The target is UPF0102 protein ENI12_03475, a bacterial protein.

Target sequence: MKILGDRGEDAAVRFLKKKGCQIVKRNWRSQAGEVDIIAQDGETLVFVEVKSRGSGSYVSAAESVDARKQKRITRAALIYISSLKDPEGPPLVRFDVICVSGGLKPKVEEHIADAFAMDG

Starting nanobody (VHH), numbered sequentially along the chain: QVQLQESGGGLVQPGGSLRLSCAASGSILNILLSGWYRQTPGNQRELVATIFSGGDIVYADSLKGRFTISRENAENTVYLQMNSLKPEDTAIYYCKYIKLKEPRRLKPYWGQGTQVTVSS

Backbone model:
Amino acid sequence: MKILGDRGEDAAVRFLKKKGCQIVKRNWRSQAGEVDIIAQDGETLVFVEVKSRGSGSYVSAAESVDARKQKRITRAALIYISSLKDPEGPPLVRFDVICVSGGLKPKVEEHIADAFAMDG
Amino acid sequence: QVQLQESGGGLVQPGGSLRLSCAASGSILNILLSGWYRQTPGNQRELVATIFSGGDIVYADSLKGRFTISRENAENTVYLQMNSLKPEDTAIYYCKYIKLKEPRRLKPYWGQGTQVTVSS
């Protein structure tokens, strides 16, 4: 069983659940891009990118998601939101980055809430 | 408020073409996404085509090559050119916009729908 990204994503899911978030979707894919985790934090829909650090890396979570990746995530989020059946009140949205350690037992090392803004 | 007016639907024979229009009026600043969805009875609305504010376009995989979305920004109108129509394209076609209302609040808007019927 090859599960490098899966183990880090599991750690992020556990972290988010401990913070009181409800997990809505994992590995959401669209023609415009993909989102690792979609979670509900109160009335806010949170789109989460999970990053693992390579050996010897000190790049911050904010620096590890470049503009091209941010655009793909926000567009995937827009596709997801546009597919929802319920048109009641406008959703609040947020884009988070969670950085996890590498290896066989990943741990959440950093959580940047509201790490980047919506981009069309 | 945004008001969406679809037009261009109707009855067409298999192999024929239709062009749908969606004119937007009202508070039309900060539109992040505009596009077309369709719905058959008893089913969920499904994506047909989306154009993002930055100009990138996404189509449903099953429709590639037959449908083309375009946007006329000066008139705030989105078009769907539908060629080589098949009976399975019979549906109500809805225009959809997503507006960024506040830094993190999205507002989806739907048109009333226009019927497309493909039969001899």

All structures are computed models of the target with the binder, and all binding outcomes are predictions from them rather than measurements.

## Design 1: F52E/R105L

Binder Phe52, in CDR2, lay against target Ala32 and the helix residues Arg75, Leu78 and Ile79. Arg105, in CDR3, contacted target Pro90 and Leu92 and hydrogen-bonded to the Pro90 backbone. With F52E/R105L, predicted binding was weaker than for the starting nanobody, which remained the working design.

Glu52 formed a salt bridge with target Arg75 but left the nonpolar residues, and Leu105 kept only Leu92. The new charge pair probably did not make up for the lost packing and hydrogen bonding, although either replacement could have been responsible.

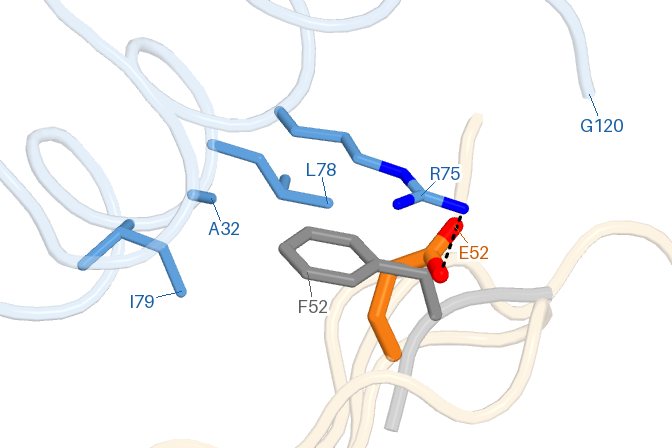
F52E is shown with target Ala32, Arg75, Leu78 and Ile79, with the old side chain in gray, the new one in orange and target residues in blue. In every panel, a dashed line is a polar contact in that particular model; the text counts only contacts that most of the models share.

## Design 2: Y59L

Binder Tyr59, in CDR2, only grazed target Gln31. Y59L scored about level with the working design and was not kept.

Leu59 was equally peripheral, suggesting that the aromatic ring contributed little. A backbone hydrogen bond between binder Gly54 and target Gly120 disappeared at no evident cost.

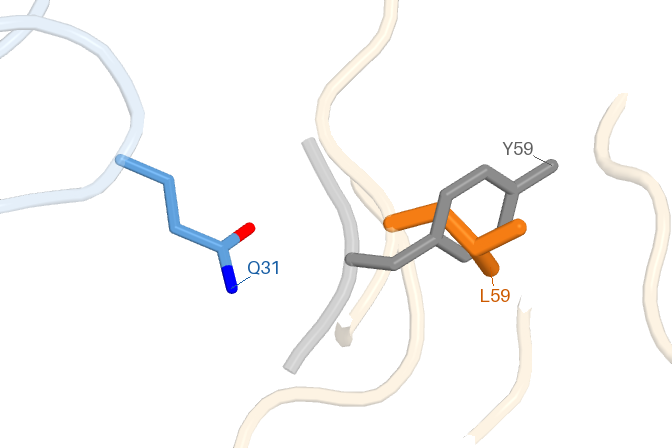
Y59L is shown beside target Gln31.

## Design 3: F52R

F52R changed only the CDR2 ring that covered target Ala32, Arg75, Leu78 and Ile79. By the model, this design was far less likely to bind, and it was discarded.

No reliable binding arrangement was found. Arginine would bring a positive charge onto a largely nonpolar patch next to target Arg75, so both poor burial and repulsion are plausible causes.

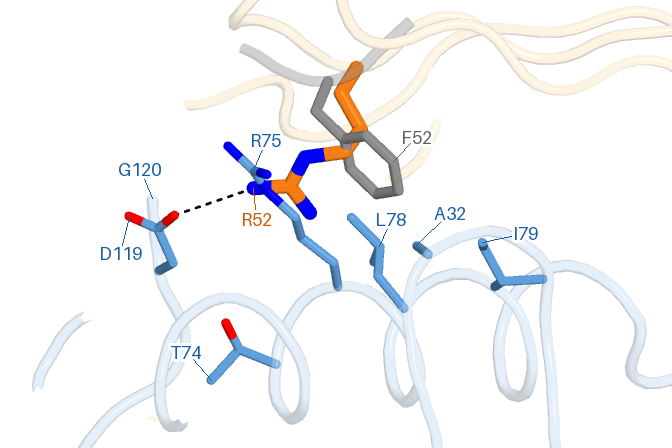
F52R is shown with target Ala32, Arg75, Leu78 and Ile79.

## Design 4: K107D

Binder Lys107, in CDR3, rested against Pro90 in a target loop. K107D was computed to be favorable and became the working design.

Asp107 made only marginal contact with that proline and gained no new partner. Reversing the charge may have had a longer-range effect, but the contacts did not explain the gain.

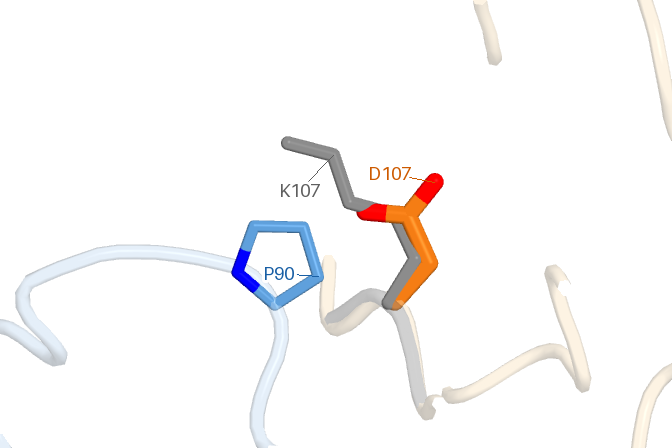
K107D is shown beside target Pro90.

## Design 5: L32I

Binder Leu32, in CDR1, contacted target Leu78 and Met118. Its replacement by an isomer, L32I, scored below the working design and was dropped.

Ile32 kept both partners, but CDR3 contacts changed. Binder Leu106 took over from Ile98 at target Leu78, and binder Pro108 left target Pro91. Isoleucine branches closer to the backbone than leucine and may have fitted these particular surroundings less well.

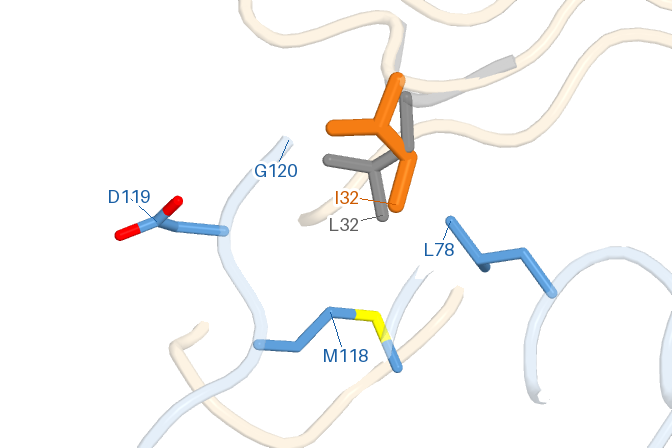
L32I is shown with target Leu78 and Met118.

## Design 6: K101A/R105P

In CDR3, Lys101 and Arg105 both touched target Pro90. Arg105 also hydrogen-bonded to that residue's backbone and contacted target Leu92. Predicted binding was much weaker with K101A/R105P, so the working design stood.

Ala101 had no persistent partner, and Pro105 retained only Leu92. Neighboring binder Arg104 also lost its backbone hydrogen bond to target Val93. Proline restricts backbone geometry and may have disturbed pairing with the target strand, though its effect could not be separated from that of shortening Lys101.

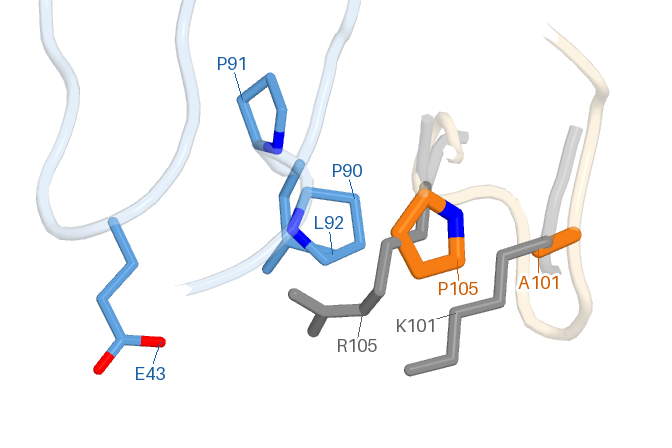
K101A/R105P is shown with target Pro90, Pro91 and Leu92.

## Design 7: I57T/D107E

Binder Ile57, in CDR2, had no consistent target contact, and Asp107 just brushed target Pro90. I57T/D107E was computed to be unfavorable and was not retained.

Neither new residue engaged the target steadily, while framework Tyr37 gained a hydrogen bond to target Ser82. These contacts offered no clear reason for the decline. Keeping a negative charge at position 107 did not by itself preserve the result.

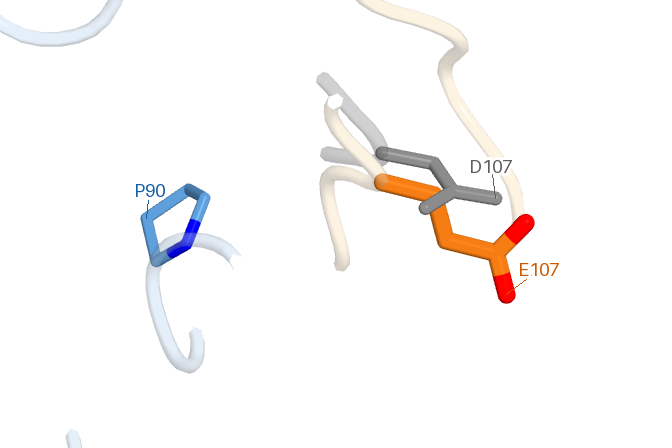
D107E is shown beside target Pro90.

## Design 8: Y59N/L106Q

Binder Tyr59 sat at the fringe near target Gln31. Leu106, in CDR3, nestled among target Ile81, Pro91, Val93 and Met118 and formed a backbone hydrogen bond with Pro91. Y59N/L106Q scored far below the working design and was set aside.

Gln106 kept only Met118 and lost the backbone bond, while Asn59 gained a backbone hydrogen bond to target Gln31. Position 59 had tolerated leucine, so the polar amide in a hydrophobic site at 106 was the likelier cause, although it was not tested alone.

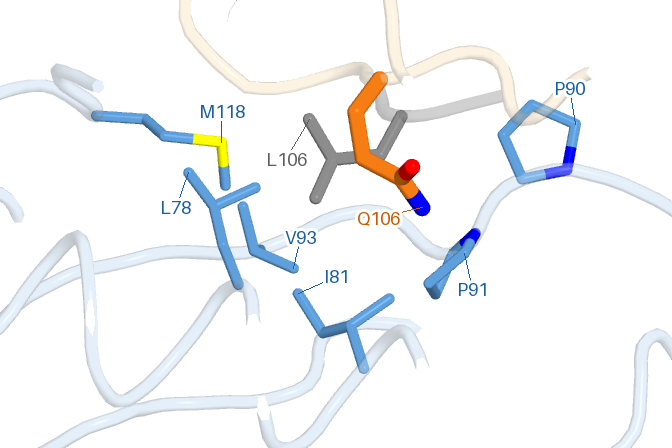
L106Q is shown with target Ile81, Pro91, Val93 and Met118.

## Design 9: F52H/G54S

Binder Phe52 spanned target Ala32, Arg75, Leu78 and Ile79, and nearby Gly54 lightly touched Arg75. The model rated F52H/G54S less likely to bind, leaving the working design unchanged.

His52 contacted only target Arg75, to which Ser54 formed a hydrogen bond. As in design 1, polar contact with this arginine came at the expense of covering Leu78 and Ile79. That exchange probably explained the decline, though a cost from replacing the flexible glycine could not be excluded.

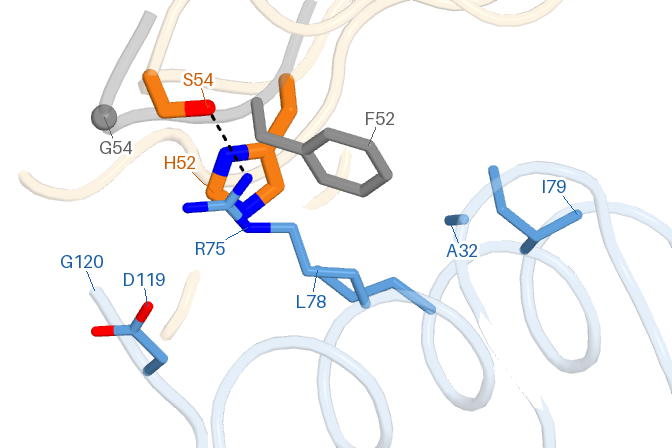
F52H/G54S is shown with target Ala32, Arg75, Leu78 and Ile79.

## Design 10: R104G

Binder Arg104, in CDR3, made a backbone hydrogen bond with target Val93 and a salt bridge with target Asp114. R104G left predicted binding essentially unchanged and was not adopted.

Gly104 preserved the backbone bond without the salt bridge. The position therefore appeared to contribute mainly through its backbone.

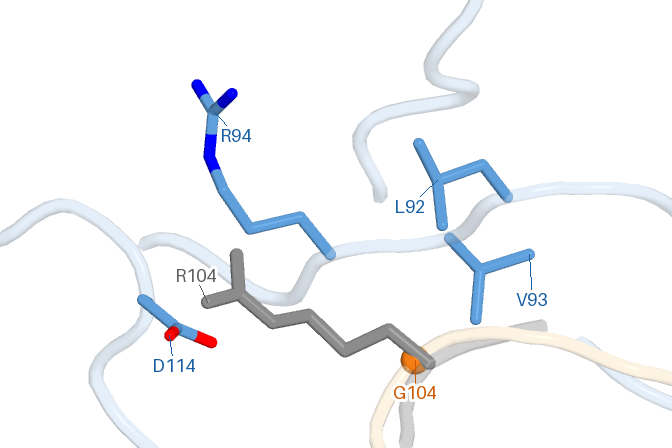
R104G is shown with target Val93, Arg94 and Asp114.

## Design 11: L33R/F52E

Binder Leu33, in CDR1, shared target Leu78 with Phe52, which also reached target Ala32, Arg75 and Ile79. L33R/F52E was computed to be strongly unfavorable and was discarded.

The model could not place this binder with confidence. Both replacements put charges where hydrophobic side chains had covered the helix, probably undermining the same patch from two sides.

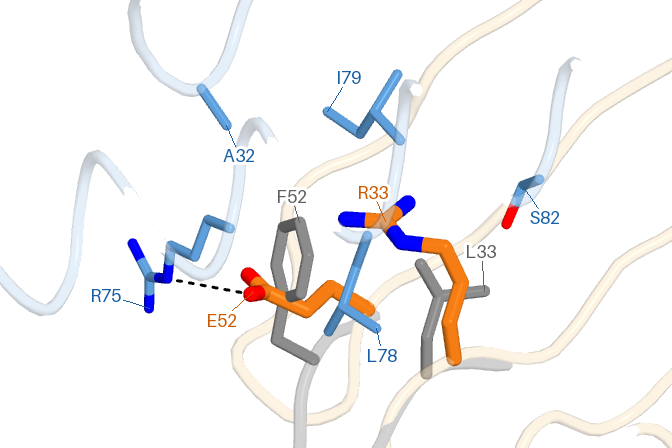
L33R/F52E is shown with target Arg75, Leu78, Ile79 and Ser82.

## Design 12: L32I/F52L

Binder Leu32 contacted target Leu78 and Met118, while Phe52 lay over target Ala32, Arg75, Leu78 and Ile79. Predicted binding was stronger with L32I/F52L, which became the working design and retained K107D.

The binder shifted on the target. Ile32 now met target Leu78 and Gly120, and Leu52 covered Leu78 and Ile79. Binder Leu33 moved from target Leu78 to Ser82, and binder Ile57 gained a backbone hydrogen bond to target Gln31. L32I alone had been unfavorable, so the gain appeared to depend on F52L, by itself or in combination. A smaller but still hydrophobic residue may have let the binder settle better against the helix.

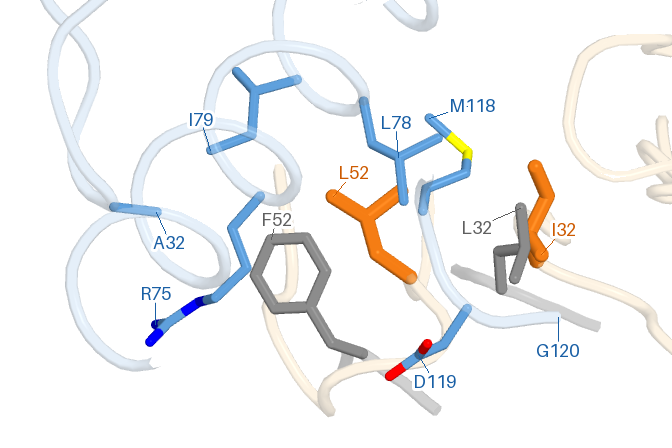
L32I/F52L is shown with target Leu78, Ile79, Met118 and Gly120.

## Design 13: T50H/D56T

In CDR2, Thr50 made slight contact with target Ser82, and Asp56 formed a salt bridge with target Arg75. T50H/D56T was much less likely to bind, by the model, and was not carried forward.

His50 hydrogen-bonded to target Ser82, but Thr56 only skimmed target Ala32 and Arg75. Framework Gln44 and Trp110 also lost their contacts with target Lys85 and Pro87, respectively. Loss of the salt bridge, crowding by the larger histidine, or both could have accounted for the drop.

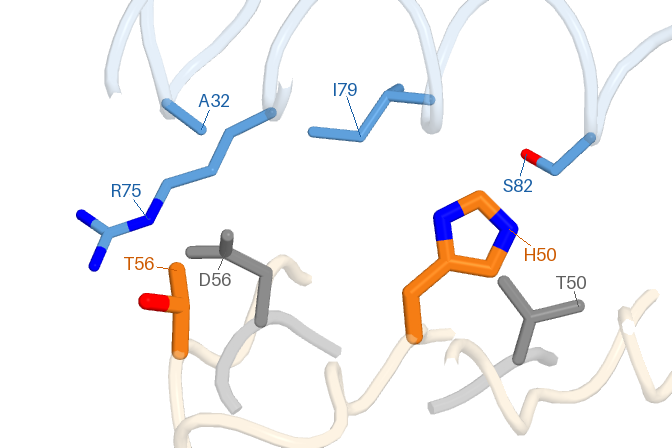
T50H/D56T is shown with target Ala32, Arg75 and Ser82.

## Design 14: S53I/R104Y

Binder Ser53, in CDR2, lay loosely against target Leu78 and Asp119. Arg104 touched target Val93, bonded to its backbone and sat near the like charge of target Arg94. S53I/R104Y scored below the working design and was dropped.

Tyr104 kept the Val93 interactions and added target Ala117. Ile53 reached target Gly120, which binder Ile32 no longer touched. The added bulk may have displaced existing packing, but the contacts did not clearly implicate either replacement.

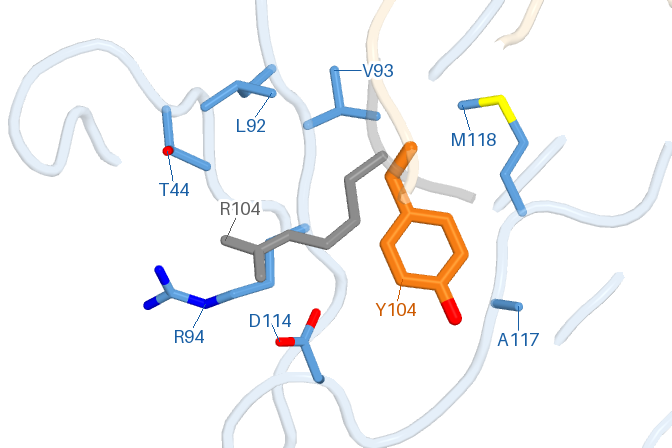
R104Y is shown with target Val93, Arg94 and Ala117.

## Design 15: I32T

Binder Ile32 bridged target Leu78 and Gly120. Predicted binding was weaker with I32T, and isoleucine was retained.

Thr32 reached only Leu78. Threonine has similar branching but is smaller and polar, so it probably filled this nonpolar site less well.

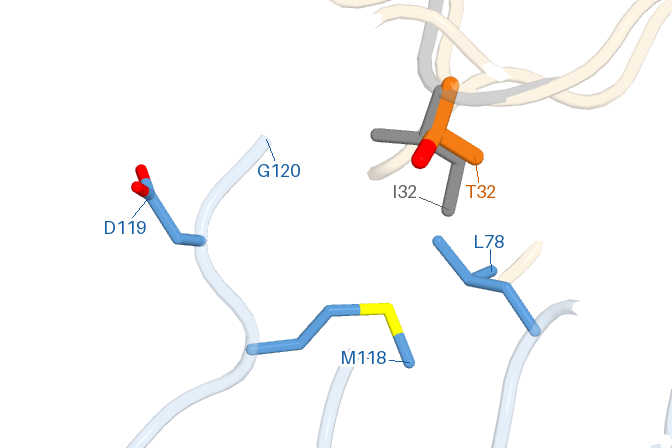
I32T is shown with target Leu78, Met118 and Gly120.

## Design 16: P103R/R104G

Binder Pro103, in CDR3, grazed target Ala117 and Met118. Arg104 contacted target Val93, including through a backbone hydrogen bond, and lay close to target Arg94. P103R/R104G scored above the working design and replaced it.

Gly104 kept the backbone bond and removed the charge beside target Arg94, while Arg103 only brushed target Leu92 and Val93. Binder Arg45, Thr50 and Asp56 gained packing against target Pro87, Ser82 and Ile79, respectively, although other contacts were lost, including that of binder Leu106 with target Ile81. Reduced repulsion or a more flexible loop may have helped. R104G alone had been neutral in an earlier background, so neither replacement could be credited separately.

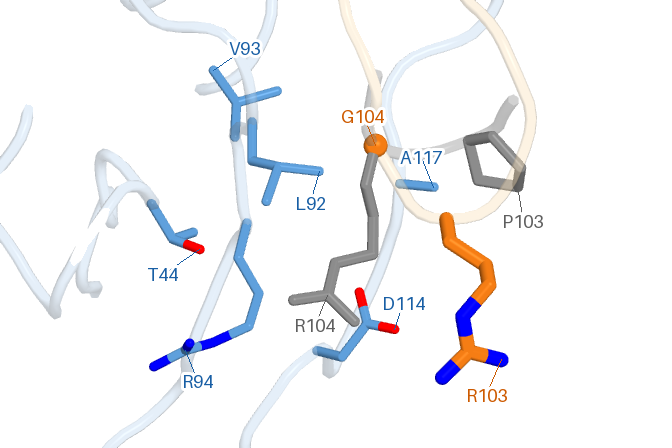
P103R/R104G is shown with target Leu92, Val93, Arg94 and Ala117.

## Final design and target preferences

Design 16 was the best overall, carrying L32I/F52L/P103R/R104G/K107D. Its interface was modeled with confidence, and its predicted binding was much stronger than that of the starting nanobody.

Final sequence: QVQLQESGGGLVQPGGSLRLSCAASGSILNIILSGWYRQTPGNQRELVATILSGGDIVYADSLKGRFTISRENAENTVYLQMNSLKPEDTAIYYCKYIKLKERGRLDPYWGQGTQVTVSS

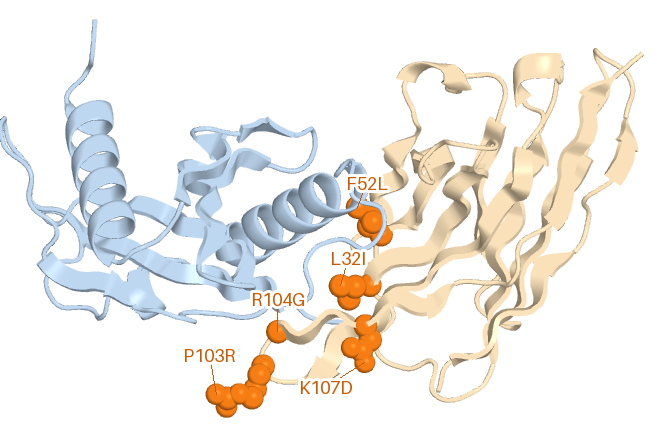
The final complex is shown with the target in pale blue, the binder in pale orange and side chains that differ from the start as orange spheres.

The predictions favored hydrophobic coverage of target Leu78 and Ile79 from binder positions 32 and 52. The best pairing was isoleucine with leucine, and isoleucine at 32 was unfavorable while Phe52 remained. Binder Asp56 supplied a salt bridge to neighboring target Arg75, while Leu33 and the small Thr50 met target Ser82. Framework Gln44, Arg45 and Trp110 contacted the target loop around Pro87.

In CDR3, the predictions favored backbone hydrogen bonds from position 104 to target Val93 and from 106 to target Pro91. Position 104 needed no side chain, whereas 106 appeared to suit a hydrophobic one such as leucine. Aspartate was preferred to lysine at 107, for unclear reasons.

The predictions argued against charged or polar residues at 52 and threonine at 32. Evidence from paired replacements alone also cautioned against arginine at 33, proline at 105, glutamine at 106, and enlarging Thr50 while removing Asp56. New polar contacts did not rescue designs that gave up hydrophobic packing or backbone pairing.